The target is a bacterial HAD hydrolase of family IA.

Target sequence: MSYRLAIFDFDGTLADSWPFFLSVFNDIADQHGFRRVDAEQAERLRHYGPRDVMRHVGMPAWKLPFASRSFIDRMRAVTGAGRIPLFDGIGPILRELDRAGVRLAVVSSNAEENVRAVLGPELAALMRQYECGMSIFGKAARIRKVVRLASTPPSQALYVGDQTTDADAARRAGIGFGAVSWGYAPIETLRRVAPEREFGAPADLLSLARR

Starting minibinder: EKVSKKYSKELEKVLDKFFDDDGHDHHFDDESMKKFMKSLHKVLKEHGFEEFADHGFSFLFFLLMFFS

Predicted structure:
Amino acid sequence: MSYRLAIFDFDGTLADSWPFFLSVFNDIADQHGFRRVDAEQAERLRHYGPRDVMRHVGMPAWKLPFASRSFIDRMRAVTGAGRIPLFDGIGPILRELDRAGVRLAVVSSNAEENVRAVLGPELAALMRQYECGMSIFGKAARIRKVVRLASTPPSQALYVGDQTTDADAARRAGIGFGAVSWGYAPIETLRRVAPEREFGAPADLLSLARR
Amino acid sequence: EKVSKKYSKELEKVLDKFFDDDGHDHHFDDESMKKFMKSLHKVLKEHGFEEFADHGFSFLFFLLMFFS
Repeated sequence: MSYRLAIFDFDGTLADSWPFFLSVFNDIADQHGFRRVDAEQAERLRHYGPRDVMRHVGMPAWKLPFASRSFIDRMRAVTGAGRIPLFDGIGPILRELDRAGVRLAVVSSNAEENVRAVLGPELAALMRQYECGMSIFGKAARIRKVVRLASTPPSQALYVGDQTTDADAARRAGIGFGAVSWGYAPIETLRRVAPEREFGAPADLLSLARR
Repeated sequence: EKVSKKYSKELEKVLDKFFDDDGHDHHFDDESMKKFMKSLHKVLKEHGFEEFADHGFSFLFFLLMFFS
């Protein structure tokens, strides 16, 4: 079994960005007077919805527009400073997949300029398509667009991600989902959606090229 | 950051309506999100915060992504 097209989510899949996102959260908490969250608390809060998180940290809803302005500024600063690393080994893995003939693409809620900045010019050039933006909606349509433009049968395309929302997007787009174990969602949670593939470590992504 | 009680209540009402089922899996279809954003932006406009409309709730969506 082989895939002709691998479509990647970015944050938590290729980029080890969640610790930096937590630091941005805590900077905003300091700036706007609500409680910080450490890594252990963040793990427990994964099962909360946004409103329950806001209650837990003491953030009133009226602060959302002000926190949002701060969030955008801080995310731009973190990305521009080059502080977000790729997961260990991702660079060589992307090069090998490209060399083996697997077409590579990114579908991400993150901004394209941020994705390109974290990848760097050499790795960014390996991605044949970018469908990016700050919306968690429309991801299925973006995946379908990538599949259509790649002229790839849906059965030979895989969407690789780290959250159940990625699995939902792949399902709605009519392609398989590859779950990574090293990202945001616990692998147990991802197994409940019956992913077509499960990857235990970044190096396992090389199996996408196996024929 | 001075805000009226009316603004706070209206914003809470819009958020509670969007997140009022027991699941943290909310409707993520384009139409539901458009209605939600329209309601949020209306509250911003009515209370003199239209300057925040372009960025207005990106932190809420970050929370949705990061903690859901």

All structures and outcomes here are computed, from predictions of the binding interface, rather than measured.

The first mutant is F66Y+F67K, in the binder's third helix. Binder F66 packs against target W18, F21 and L22, and F67 against target F25, A42, L45 and V53. Should the pair be adopted, the target is expected to be held more weakly, so the starting design remains the template, the best design so far. Y66 only grazes target F21 and Y184, and K67 only Y184. This greasy surface probably suits neither a hydroxyl nor a charge, though their effects cannot be separated here.

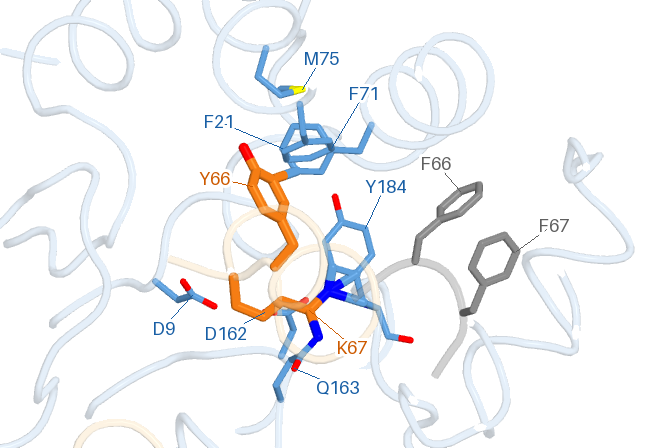
F66Y+F67K near target F21 and Y184, with the old binder laid onto the new pose, old side chains gray, new ones orange and target residues blue. Here and below, any dashes link polar atoms that lie close in one sampled model; only those that persist from model to model count as bonds in the text.

F52I+F57E+S58H changes the same helix. F52 rests on target P65, F66 and R69, F57 on target L64 and P65, and S58 hydrogen-bonds to target S68 beside F71 and I72. The modeled complex suggests much looser binding, and the template stays. The pose shifts: I52 loses R69, E57 moves to target M134, and H58 keeps only I72. Trading aromatic packing for a smaller group and a charge is a plausible cause, but no mutation is isolated.

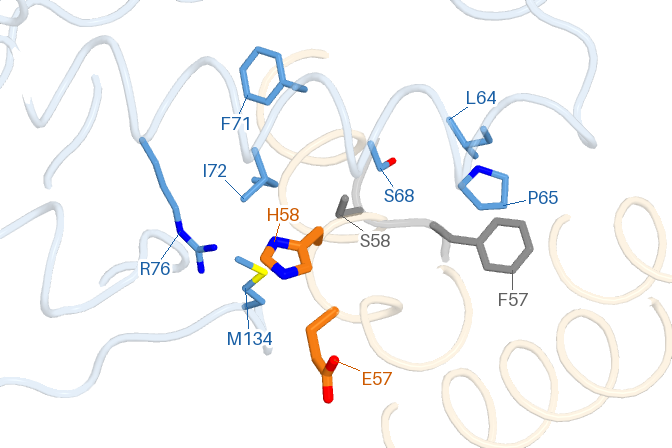
F57E and S58H with target L64, P65, S68, I72 and M134.

F67Y adds a hydroxyl to the ring that sits among target F25, A42, L45 and V53. Against the template, it is predicted to make a far poorer binder and is dropped. No reliable pose emerges. Together with the lysine tried earlier, this suggests that the pocket accommodates polar groups badly, since burying them costs hydrogen bonds to water.

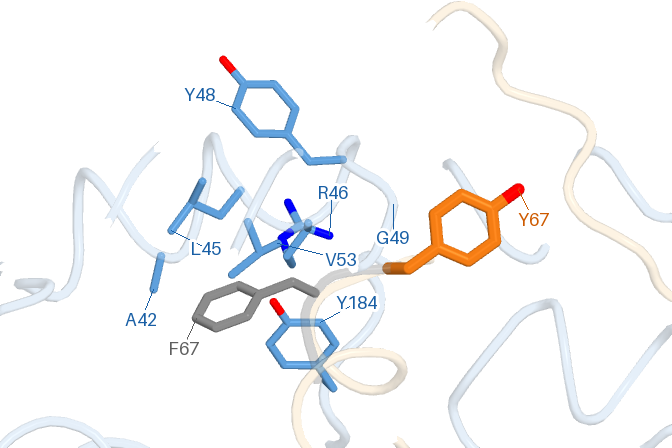
F67Y with target A42, L45, R46 and V53.

L11K replaces a first-helix leucine that lies against target A61 and W62. Taken on its own, it appears to disfavor binding strongly in the prediction, and leucine stays. Again the complex cannot be placed with confidence. The likely problem is a charge pressed against a nonpolar patch.

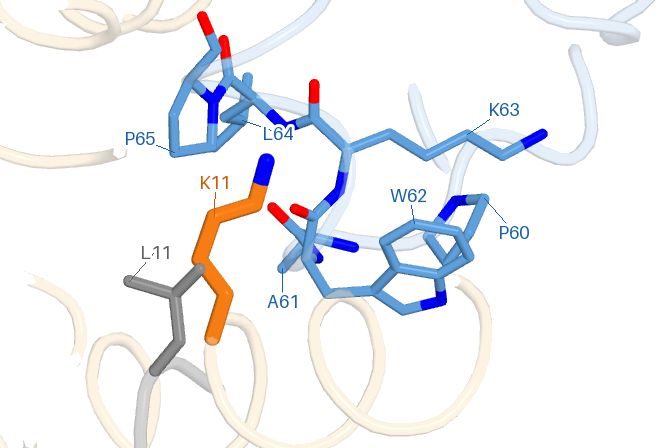
L11K laid onto the earlier design's pose, with target A61, W62 and L64.

M65E alters a third-helix methionine that packs on target W18 and F21. In predicted binding it is an improvement, and it becomes the template. E65 forms a salt bridge with target K139, a hydrogen bond to S109 and a backbone hydrogen bond to Q163. These polar partners apparently outweigh both the lost packing and the nearby negative charge of target D9.

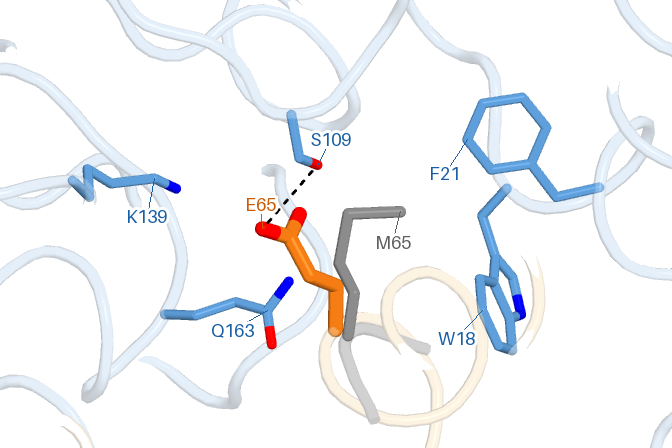
M65E with target W18, F21, S109, K139 and Q163.

In H55A+G56V+S68Q, the old H55 packs on target R69 and I72, G56 makes a backbone hydrogen bond to target S68, and the binder's terminal S68 brushes target Q163 and Y184. The computed outcome is positive for binding, and all three mutations join the template. A55 contacts target S68 and I72, V56 covers target L64, P65 and S68, and Q68 reaches T165. Valine adds nonpolar surface and glutamine adds reach, and either could help, but the credit belongs to the set.

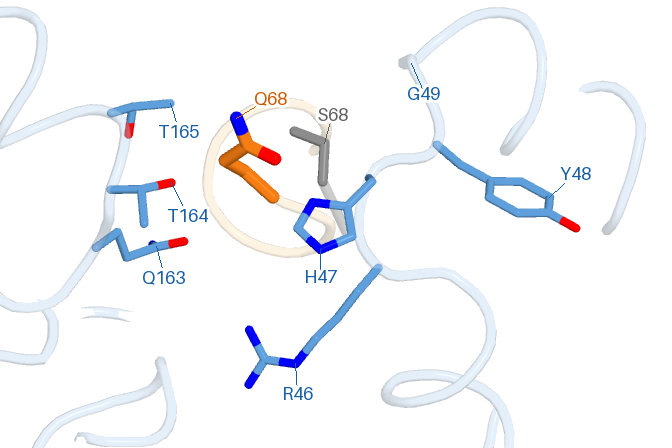
S68Q with target Q163, T164 and T165.

F66M replaces a ring that now contacts target W18, L22, A42 and Y184. Should it be adopted, the target is expected to be held about equally tightly, so the template is unchanged. M66 packs on W18, F21 and L22 and keeps the backbone hydrogen bond to Y184. The site seems to need hydrophobic bulk more than an aromatic ring.

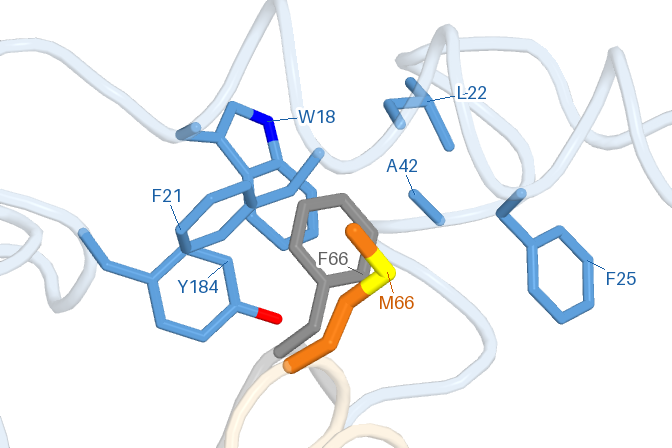
F66M with target W18, F21, L22 and Y184.

E1A+D30N changes the binder's first residue, which has no steady contact, and a second-helix aspartate that forms a salt bridge with target R144. The modeled complex suggests essentially no change in binding, and neither is kept. A1 touches target F66, while N30 gives up the salt bridge and packs on F137. That bridge may be worth little, or the new contacts may compensate.

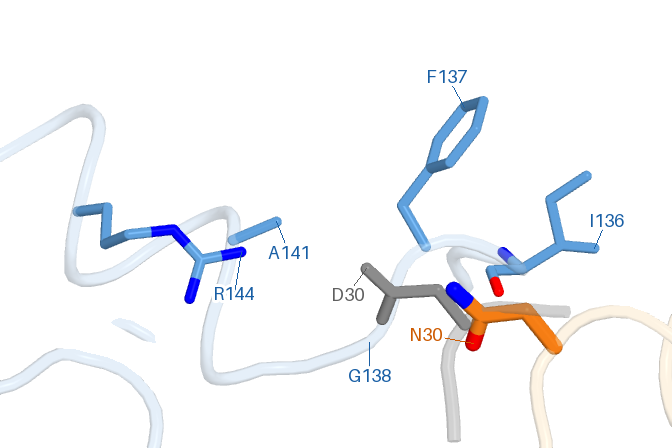
D30N with target F137 and R144.

D30E lengthens the same acid, the partner of target R144, by one carbon. It is predicted to leave the binder about as good as the template, which stands. E30 keeps the salt bridge and adds packing on target F137, but binder F62 loses contact with target W18 and F25. Gains and losses may simply cancel.

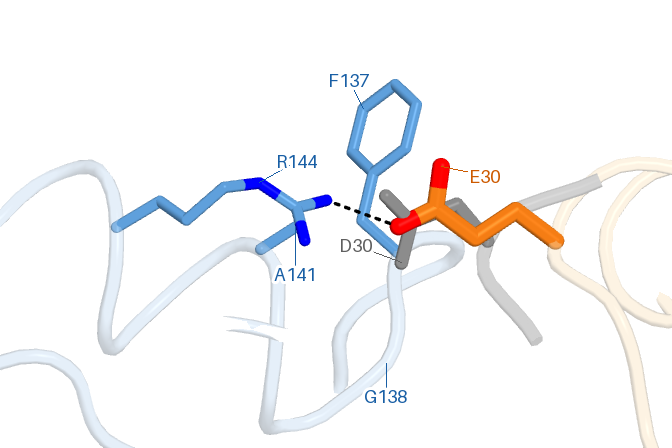
D30E with target F137 and R144.

L11M+D30E pairs that mutation with a change to the leucine resting on target A61. Taken together, they appear to favor binding in the prediction and become the template. M11 reaches target L64 as well as A61, and binder Y7 gains a hydrogen bond to the backbone of target W62. E30 packs on F137 without the salt bridge. Since D30E alone was neutral, methionine is the likelier contributor: it is long like lysine, but nonpolar like the patch it covers.

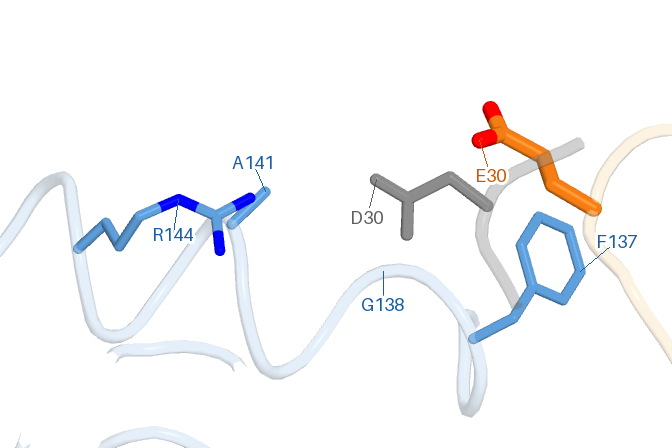
D30E, as modeled in L11M+D30E, with target F137 and R144.

D20G removes a loop side chain that only just reaches target R55. In predicted binding it is a step backward, and the template stays. G20 has no steady contact, while binder Y7 loses its hydrogen bond to target W62, L15 leaves target A61, and F19 leaves target R51. Glycine's flexibility may unsettle the neighboring first helix.

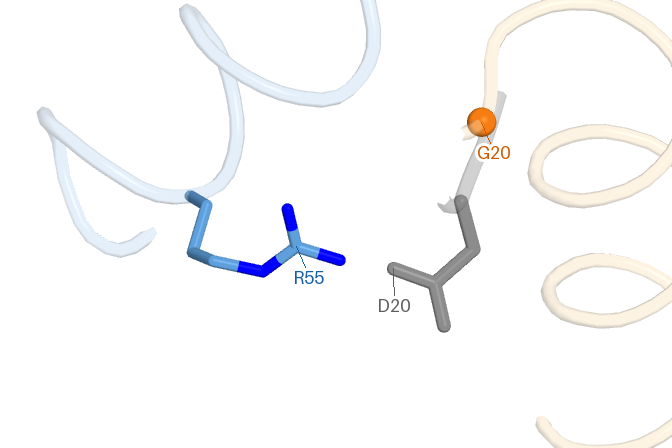
D20G with target R55.

E30A+F61L+E65A trims three side chains. E30 packs on target F137, F61 on M134, and E65 hydrogen-bonds to S109 and, through the backbone, Q163. The computed outcome is strongly negative for binding, and the mutant is discarded. L61 still meets M134, but A30 merely grazes target I136 and A65 merely grazes Q163. Losing the polar contacts of E65 is the leading suspect, given the earlier gain from M65E alone, although the other mutations may contribute.

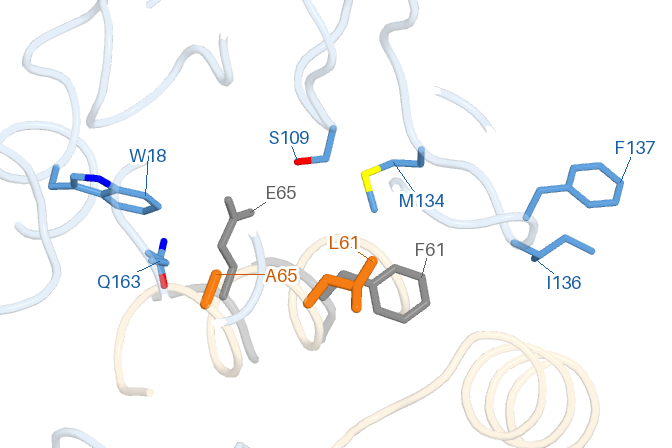
F61L and E65A with target S109, M134 and Q163.

D20S returns to the loop aspartate beside target R55. Should it be adopted, the target is expected to be held about as tightly as before, so the template is retained. Like glycine, serine makes no steady contact, yet the first helix keeps its contacts. This suggests that the penalty for D20G comes from backbone freedom rather than the missing acid.

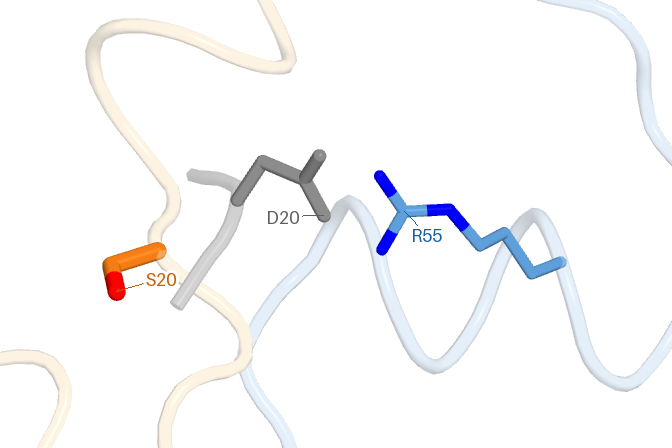
D20S with target R55.

In G23P+E51K+F66M, the old G23 makes a backbone hydrogen bond to target D52, E51 forms a salt bridge with target R69, and binder F66 sits by target W18, L22, A42 and Y184. The modeled complex suggests little change in binding, and none is carried forward. P23 loses its contact, K51 scarcely reaches R69, and M66 again packs on W18 and L22. Even a charge reversal is tolerated, so the lost polar contacts are probably peripheral.

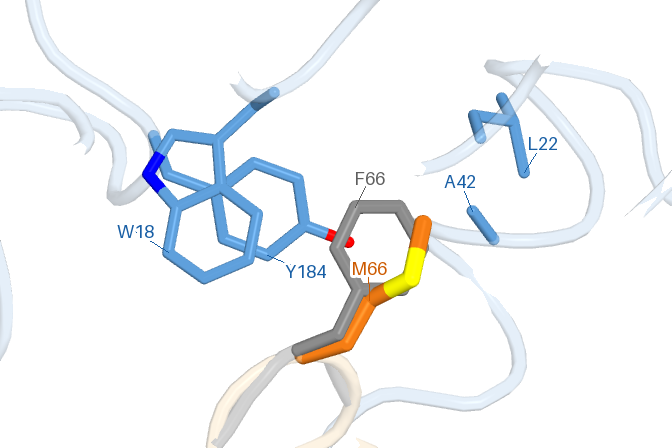
F66M, as modeled in G23P+E51K+F66M, with target W18, L22, A42 and Y184.

F49L+F52Y changes two third-helix rings, F49 on target F66 and F52 on target P65, F66 and R69. The pair is predicted to leave the binder effectively unchanged, and the template stays. Both new residues keep the same partners. Leucine seems to supply enough nonpolar surface, and the hydroxyl of Y52 may be exposed enough to cost little.

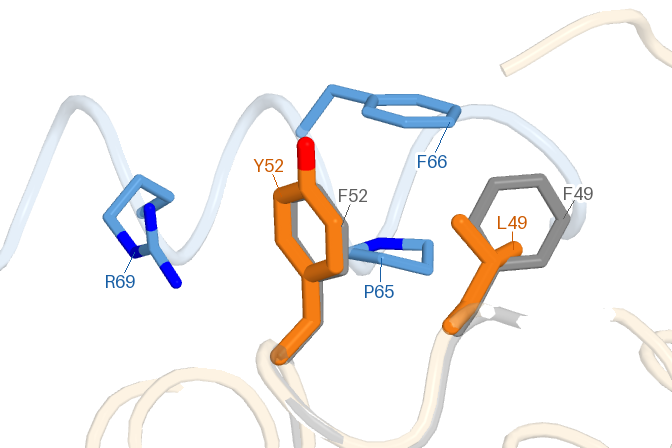
F49L+F52Y with target P65, F66 and R69.

D16S+F61S replaces a first-helix acid that forms salt bridges with target R51 and R55, and the ring that packs on target M134. Taken together, they appear binding-neutral in the prediction and are not kept. S16 only brushes R51, and S61 only brushes target S109. Binder E12 picks up a salt bridge with R51, which may compensate. The tolerance at position 61 also makes F61L a less likely cause of the earlier large loss.

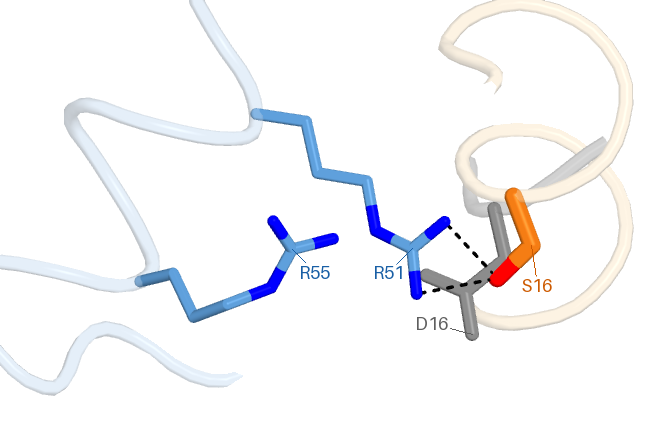
D16S with target R51 and R55.

S58F+F59Y enlarges two third-helix residues. S58 contacts target I72 and M134, while F59 lies among target F25, M59, L64, S68 and F71. In predicted binding this is neither a gain nor a loss, and the template is unchanged. F58 adds target F71, and Y59 keeps the same partners. There seems to be room for both, but the contacts do not explain why the extra packing brings no benefit.

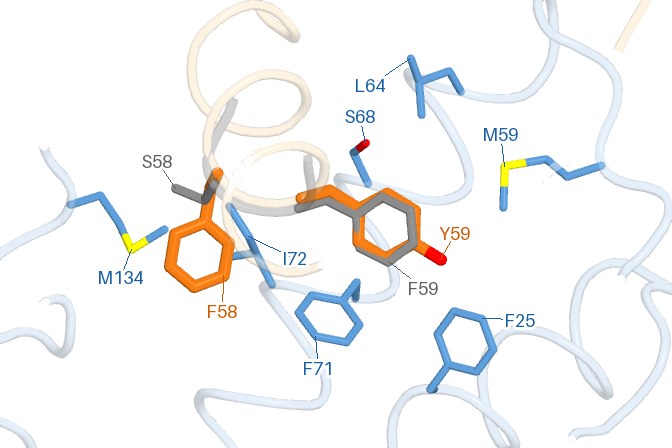
S58F+F59Y with target F25, M59, F71, I72 and M134.

The best design carries L11M+D30E+H55A+G56V+M65E+S68Q. It has a confidently modeled interface and is predicted to bind far better than the starting design.

Final sequence: EKVSKKYSKEMEKVLDKFFDDDGHDHHFDEESMKKFMKSLHKVLKEHGFEEFADAVFSFLFFLLEFFQ

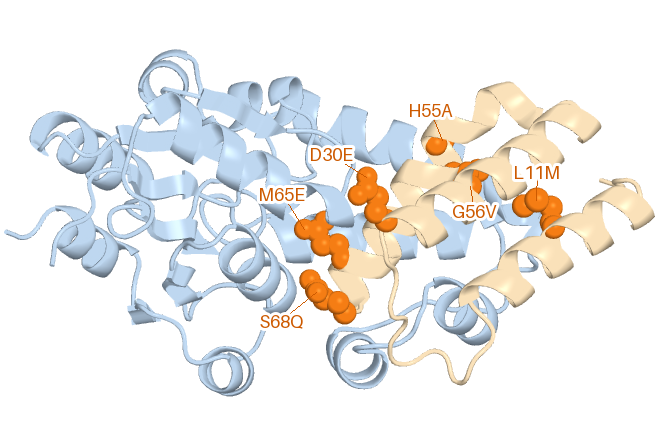
The final complex, with the target pale blue, the binder pale orange and side chains that differ from the start shown as orange spheres.

For this target, the predictions favor a largely hydrophobic third helix. Binder F52 and V56 cover the patch around target P65, and F59, F62 and L63 pack around target F21, F25 and F71, although the last two were never varied. Position 66 accepts phenylalanine or methionine against target W18 and L22, while position 67 does best as phenylalanine against A42, L45 and V53. On the first helix, position 11 needs a nonpolar side chain by target A61 and L64, with methionine apparently preferred.

The clearest polar preference is glutamate at binder position 65, within reach of target S109 and Q163. Q68, introduced with A55 and V56, extends that network by hydrogen-bonding to target Q163 and T165. The salt bridges made at binder positions 16, 30 and 51 look replaceable, as does the ring at 61.

The predictions argue against lysine at 11, tyrosine or lysine at 67, glycine at 20, the combination F52I+F57E+S58H, and trimming E65 along with E30 and F61. Overall, they favor keeping the greasy patches covered by nonpolar side chains and placing a charge at the interface only where the target offers it polar partners.